The starting design is a helical minibinder of 65 residues that rests its second, third and fourth helices against a bacterial 4Fe-4S ferredoxin-type domain-containing protein. All structures and effects on binding described here come from computation, and none has been measured experimentally.

The target sequence is: MTKILKAKFPEKCIGCELCILEMQRQINKIGFEGSVIRVLKKPRMNTDGADGLEYSIVLDPQINKFDIKKIKEICPTQVFTIEDQENGLIG

The starting binder sequence is: SEEREVYRILGDREAAREIVRLARRFIEEDASAARIVKSVSKRYGISIRRTAKAFVRAYDIIMAQ

Predicted complex (target, then binder):
Amino acid sequence: MTKILKAKFPEKCIGCELCILEMQRQINKIGFEGSVIRVLKKPRMNTDGADGLEYSIVLDPQINKFDIKKIKEICPTQVFTIEDQENGLIG
Amino acid sequence: SEEREVYRILGDREAAREIVRLARRFIEEDASAARIVKSVSKRYGISIRRTAKAFVRAYDIIMAQ
């Protein structure tokens, strides 16, 4: 059984970077080098002026070596899901 | 120094102290960061985004000590 983390609802991202905080906390424990989550900022066109920015999430496949339940749970707007992907994934 | 940095993000001294206190508790007790951010945001009338960034900043400073 293989569980994978997906950024299924990137439109909900508010750019808080809590997911990166949890990633960094786990990196410090296991000694992993590098980053497996990136949050990218995009200027929002013609916004009403709330945040003025849109965000996208890039996940490295090595993120599945981490405790992905904690990464999913730390997000206050529920951007992430954990899915079972053993037989339907075609590379 | 962590309260100063958090104050710069939140603009509210009491909210900054609360975020720093809760970040220390999160480190010690495995509390829900998402719940902390939402609760402080609502209590002090500060956006979830700004509150979450303040929480992350507090955590980084505390852990760097």

Helix 4 of the binder supplies most of the interface. At one end, its I48 and R49 meet the target loop around I14; further along, its A52, K53, F55, V56 and Y59 cover a strip formed by target C16, L18, L21 and R25. From helix 2, binder F26 leans on target L21 and R25, and D30 in the following loop forms a salt bridge with that arginine. Helix 3 brings binder A33, A34 and K38 against target I74 and P76. Each round makes a substitution in the parent, the best design so far, and is judged against it.

Round 1 makes R57→K, which is predicted to be neutral. Neither arginine nor lysine holds a steady contact with the target from this helix 4 position, and the exchange preserves the positive charge. The starting design remains the parent.

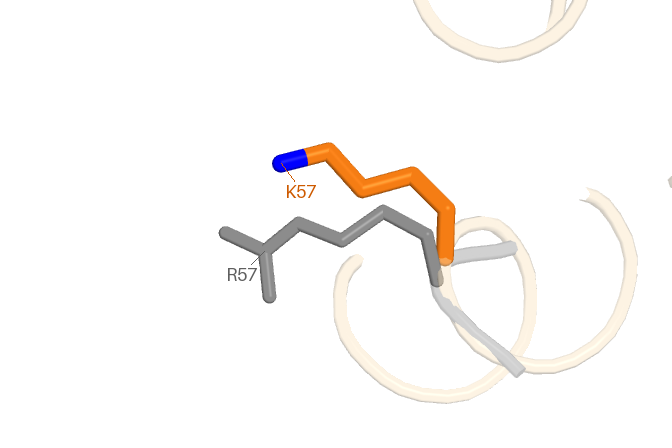
R57→K, with the old side chain in gray and the new one in orange; target residues, blue in the close-ups, are here too distant to be drawn. The close-ups each come from a single predicted structure, whose polar contacts are dashed; the description keeps to bonds found in a majority of the models.

In round 2, F26→L scores below the parent. The phenylalanine on helix 2 lies against target L21 and R25, whereas the leucine variant cannot be placed on the target with confidence. Leucine is hydrophobic but lacks the ring's reach and flat face, which may be needed to cover these side chains.

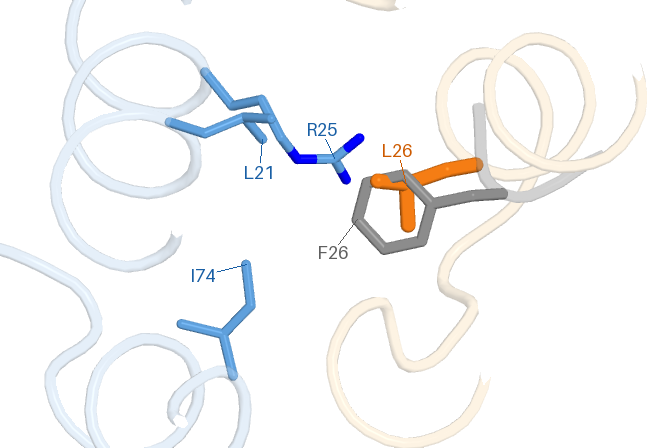
F26→L, shown with target L21, R25 and I74.

A52→R, in round 3, gives a poorer predicted binder. The alanine's methyl group sits on helix 4 directly against target C16 and L18, and with arginine in its place no reliable binding arrangement emerges. A long, charged side chain probably fits badly in so close and nonpolar a spot.

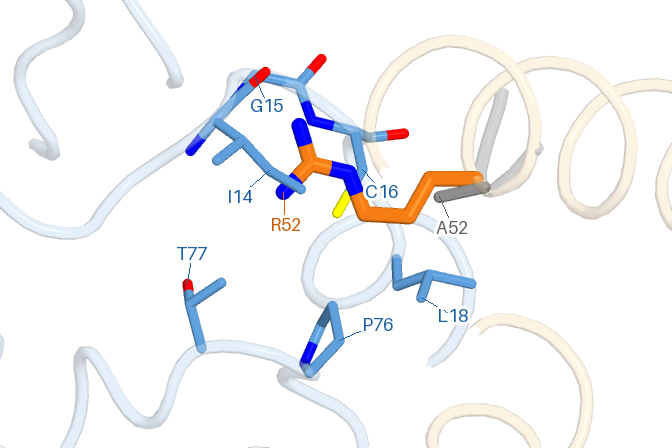
A52→R, with the variant laid onto the parent's pose, among target I14, G15, C16, L18, P76 and T77.

Round 4 introduces M63→E, and the variant scores level with the parent. Near the end of helix 4, the methionine has no lasting contact with the target, and the glutamate only grazes target N28. The position seems too peripheral for the added charge to matter, and the substitution is not kept.

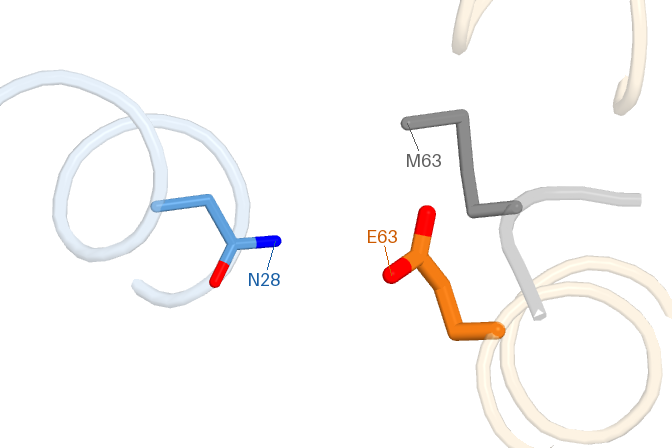
M63→E, shown with target N28.

The predicted effect of A52→W in round 5 is strongly negative. The alanine's fit against target C16 and L18 gives way to a complex whose geometry is uncertain. Since tryptophan is uncharged and arginine also fares poorly here, size is the likely common problem: a large side chain would hold helix 4 away from the target.

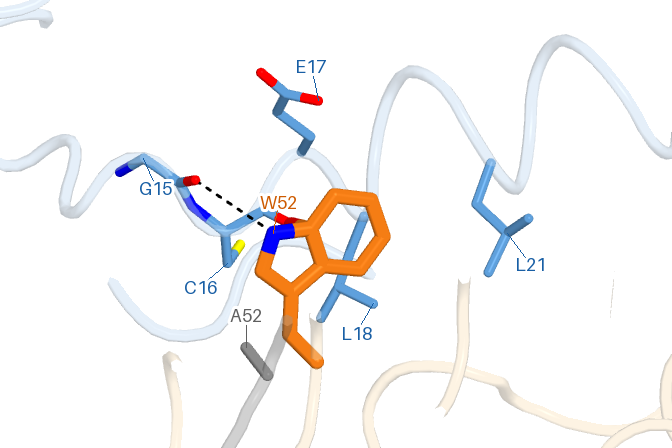
A52→W, shown with target G15, C16, E17, L18 and L21.

In round 6, V56→I scores far above the parent. The valine, midway along helix 4, touches target L18 and L21; isoleucine retains these partners and also reaches target E17. Elsewhere, binder A34 comes against target I74. Isoleucine has the same branching as valine with one more carbon, and it plausibly fills the space over this hydrophobic patch more completely. The variant becomes the parent.

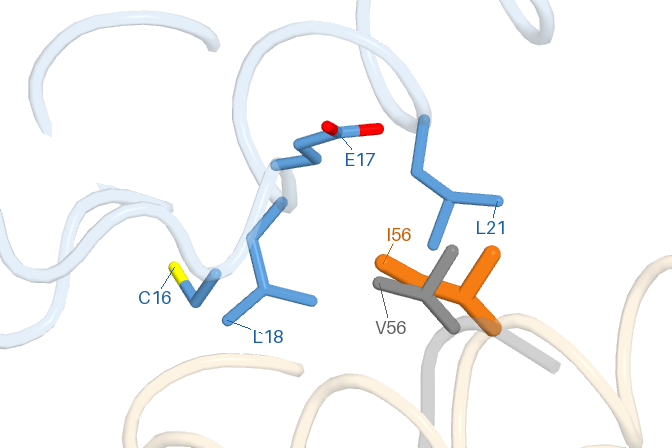
V56→I, shown with target C16, E17, L18 and L21.

Round 7 tests A52→G, with no appreciable predicted effect. Without its methyl group, the residue only brushes target C16 and L18. Binder R49 gains a hydrogen bond to target Y55 and binder K53 a salt bridge with target E17, while binder K38 loses its hydrogen bond to the backbone of target P76. The position appears to tolerate shrinking much better than growth. The parent keeps its alanine.

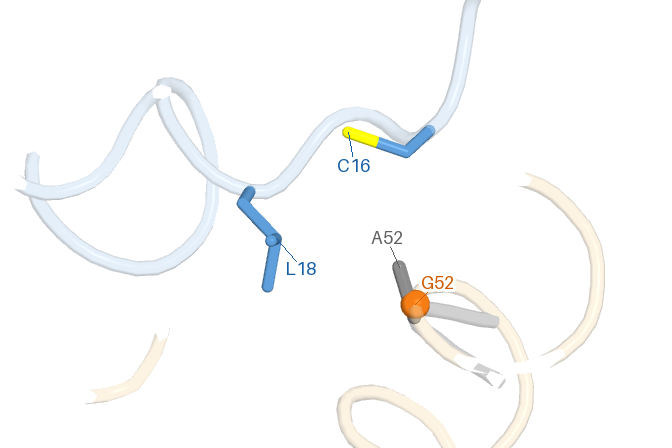
A52→G, shown with target C16 and L18.

K38→F, in round 8, is predicted to be deleterious. The lysine on helix 3 lies along target P76 and donates a hydrogen bond to its backbone. Phenylalanine cannot make that bond and finds no steady contact of its own, and binder I48 also parts from target I14. Added hydrophobicity seems to be of little use when the side chain does not settle on the target.

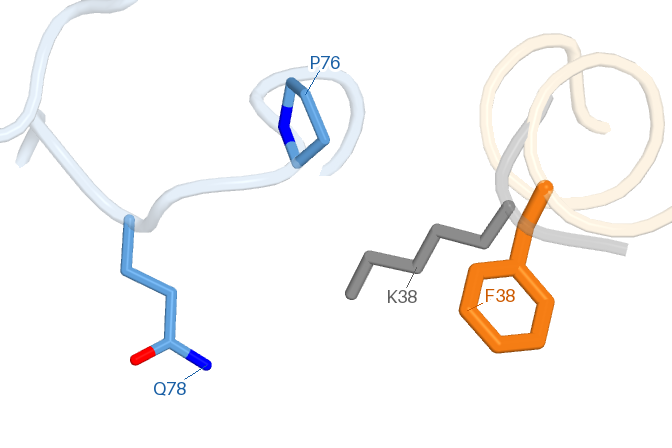
K38→F, shown with target P76 and Q78.

With F26→I, round 9 yields a poorer predicted binder. Isoleucine stays against target R25, and a backbone hydrogen bond joins the two residues, but the phenylalanine's contact with target L21 is gone, as is the hydrogen bond from binder K38 to target P76. Together with the leucine variant, this suggests that a shorter aliphatic side chain cannot span target L21 and R25 as the ring does.

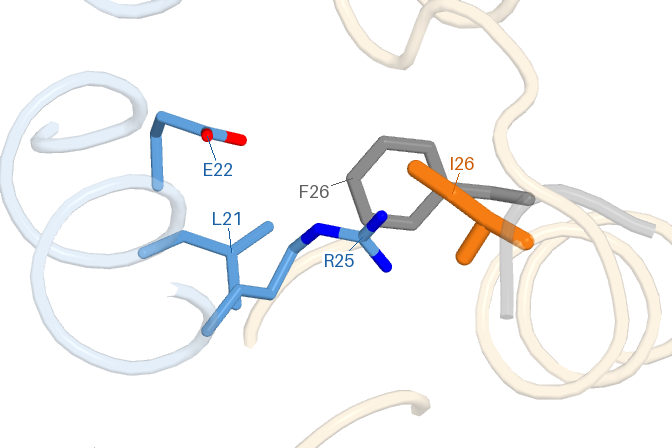
F26→I, shown with target L21, E22 and R25.

Round 10 makes I48→F, which scores below the parent. Early in helix 4, the isoleucine bridges target I14 and P76. Phenylalanine keeps these contacts and extends to target C16 and L18, and polar contacts are gained elsewhere, yet binder K38 loses both its hydrogen bond to target P76 and its packing there. The larger ring may disturb the seating of helix 3, so that touching more of the target does not amount to a better fit.

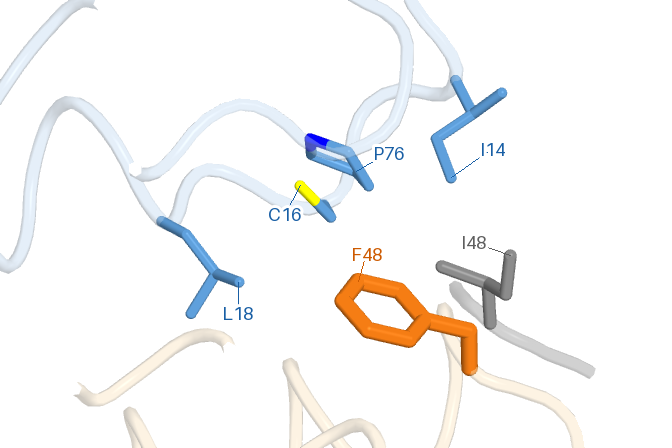
I48→F, shown with target I14, C16, L18 and P76.

L22→G, in round 11, is predicted to be beneficial. Neither leucine nor glycine makes steady contact with the target from this helix 2 position, so the effect is presumably indirect. Binder F26, one turn away, now also reaches target I74, and binder D30 pairs with target R25, although that salt bridge also appears in variants that score below their parent. Removing the leucine may let helix 2 settle differently, but the contacts do not establish this. The new parent carries L22→G + V56→I.

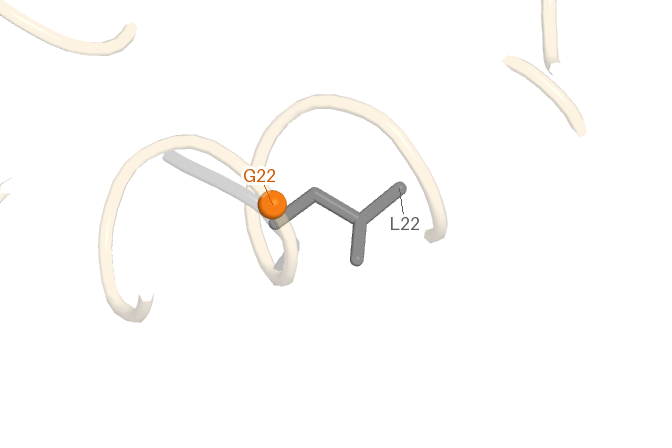
L22→G, with no target residue close enough to be drawn.

Round 12 applies F26→I to this parent, and the variant scores far below it. The phenylalanine now lies against target L21, R25 and I74, with a backbone hydrogen bond to R25, whereas isoleucine merely skims L21 and R25. The penalty is larger than in round 9, perhaps because the ring now does more at the interface and there is more to lose.

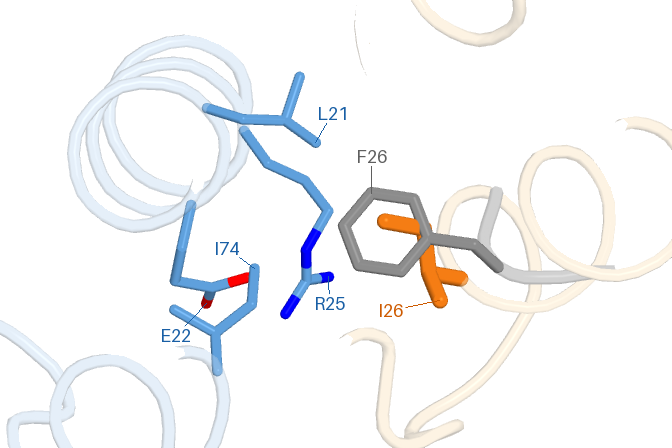
F26→I, shown with target L21, E22, R25 and I74.

I56→K, in round 13, produces a much poorer predicted binder. Isoleucine nestles against target E17, L18 and L21. Lysine forms a salt bridge with E17 and still touches L21, but gives up L18. An ion pair apparently cannot replace branched, nonpolar packing on this patch, a reading that also fits the advantage of isoleucine over valine.

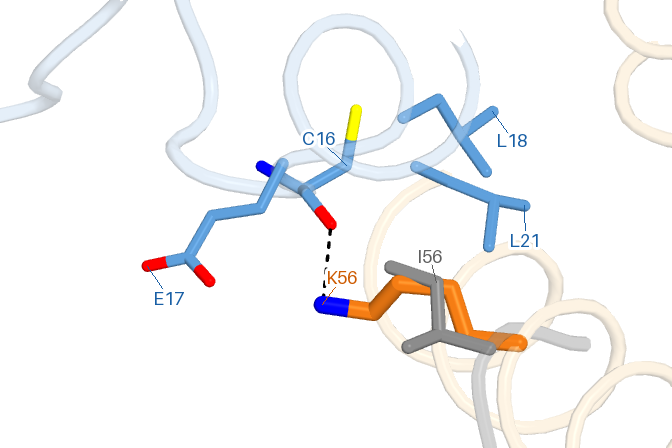
I56→K, shown with target C16, E17, L18 and L21.

In round 14, A33→W is predicted to be strongly deleterious. The alanine on helix 3 sits against target I74, while tryptophan keeps no steady contact at all. Neighboring residues rearrange: binder D30 loses its salt bridge with target R25, and backbone hydrogen bonds appear from binder E29 to target R25 and from binder D30 to target K70. The indole is probably too large for the space that the methyl group occupies.

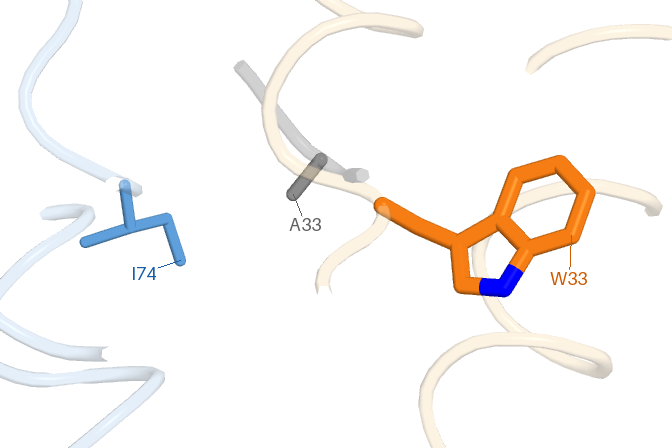
A33→W, shown with target I74.

The predicted effect of I48→L in round 15 is positive. Leucine touches target I14 and P76 just as isoleucine does, and no contact changes elsewhere, so the contacts do not explain the gain. The two side chains are isomers, and leucine's branching may suit the gap, or the helix, better without the bulk of phenylalanine. The substitution joins L22→G + V56→I in the parent.

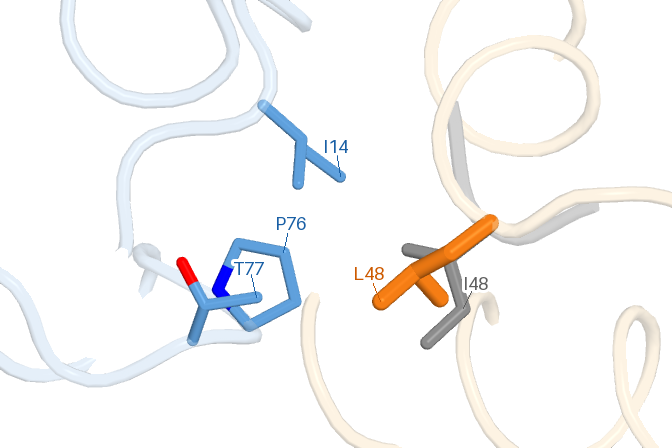
I48→L, shown with target I14, P76 and T77.

Round 16 tries A52→G in this background, where it is predicted to be neutral. As in round 7, glycine retains only a faint touch on target C16 and L18, where alanine lies snugly. Binder V37 now meets target L18, which may offset the missing methyl group. The parent is unchanged.

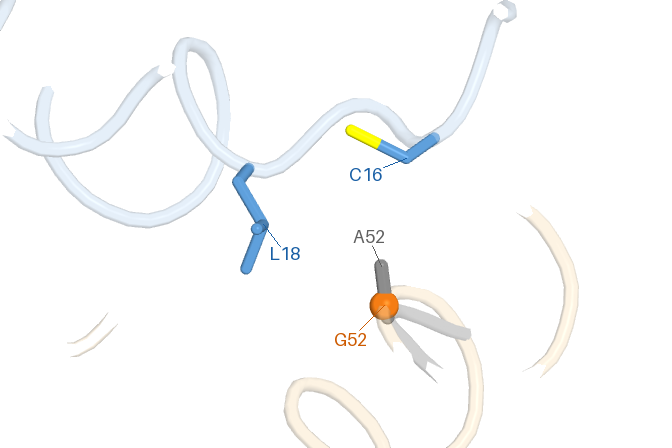
A52→G, shown beside target C16 and L18.

D60→R, in round 17, scores about the same as the parent. Aspartate and arginine alike make only glancing contact with target L21 from this part of helix 4. Indifference to a full charge reversal suggests that the position lies at the margin of the interface, and the aspartate stays.

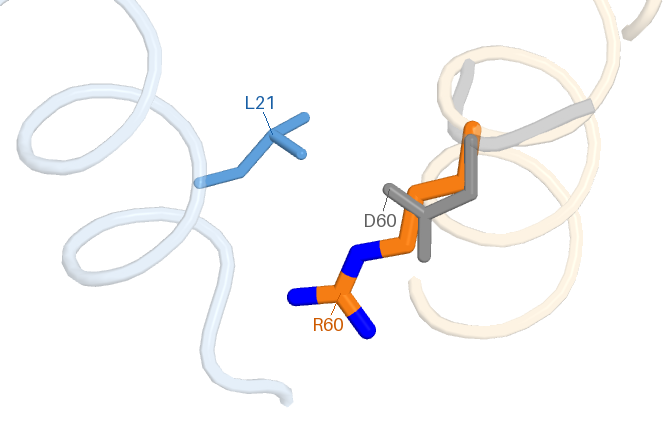
D60→R, shown with target L21.

In round 18, F55→R scores far below the parent. In the parent, this helix 4 phenylalanine rests on target L21. Arginine touches both L18 and L21 of the target, but in doing so brings a charged side chain to a nonpolar surface, which is likely to be costly. Although some contacts form elsewhere, binder D30 loses its salt bridge with target K70, binder A33 leaves target I74, and binder K53 leaves target C16. The phenylalanine is retained.

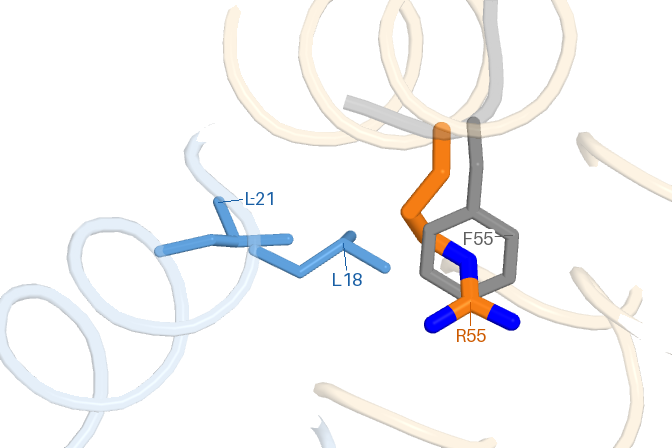
F55→R, shown with target L18 and L21.

The best design of the series is the round 15 variant, L22→G + I48→L + V56→I. It is a far better predicted binder than the starting design, and its interface is modelled with confidence.

Its sequence is: SEEREVYRILGDREAAREIVRGARRFIEEDASAARIVKSVSKRYGISLRRTAKAFIRAYDIIMAQ

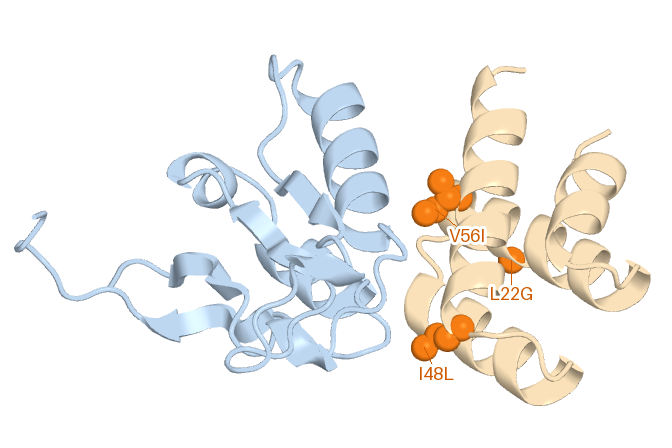
The whole final complex, with the target in pale blue, the binder in pale orange and the side chains that differ from the start as orange spheres.

The predictions favor a binder that covers the target's hydrophobic strip of C16, L18 and L21 with nonpolar side chains of closely matched size. On binder helix 4, this means isoleucine over valine at position 56, phenylalanine at 55, and a residue as small as alanine or glycine at 52, with leucine at 48 to bridge target I14 and P76. On helix 2, they favor the ring of binder F26 across target L21, R25 and I74, and glycine over leucine at position 22, although that residue has no steady target contact. On helix 3, they favor a small residue at 33 against target I74 and lysine at 38 beside target P76.

Around this core in the final model, binder D30 pairs with target R25 and K70, binder R49 hydrogen-bonds to target Y55 and the I14 backbone, binder K53 bonds to the target G15 backbone, and binder Y59 lies on target L21 and R25; no substitution tests these binder residues directly. Binder positions 57, 60 and 63 are indifferent to the changes tried. What the predictions disfavor in the binder is bulk at 33 or 52, phenylalanine at 38 or 48, an aliphatic replacement for the ring at 26, and positive charge at 55 or 56, even where it brings a new salt bridge.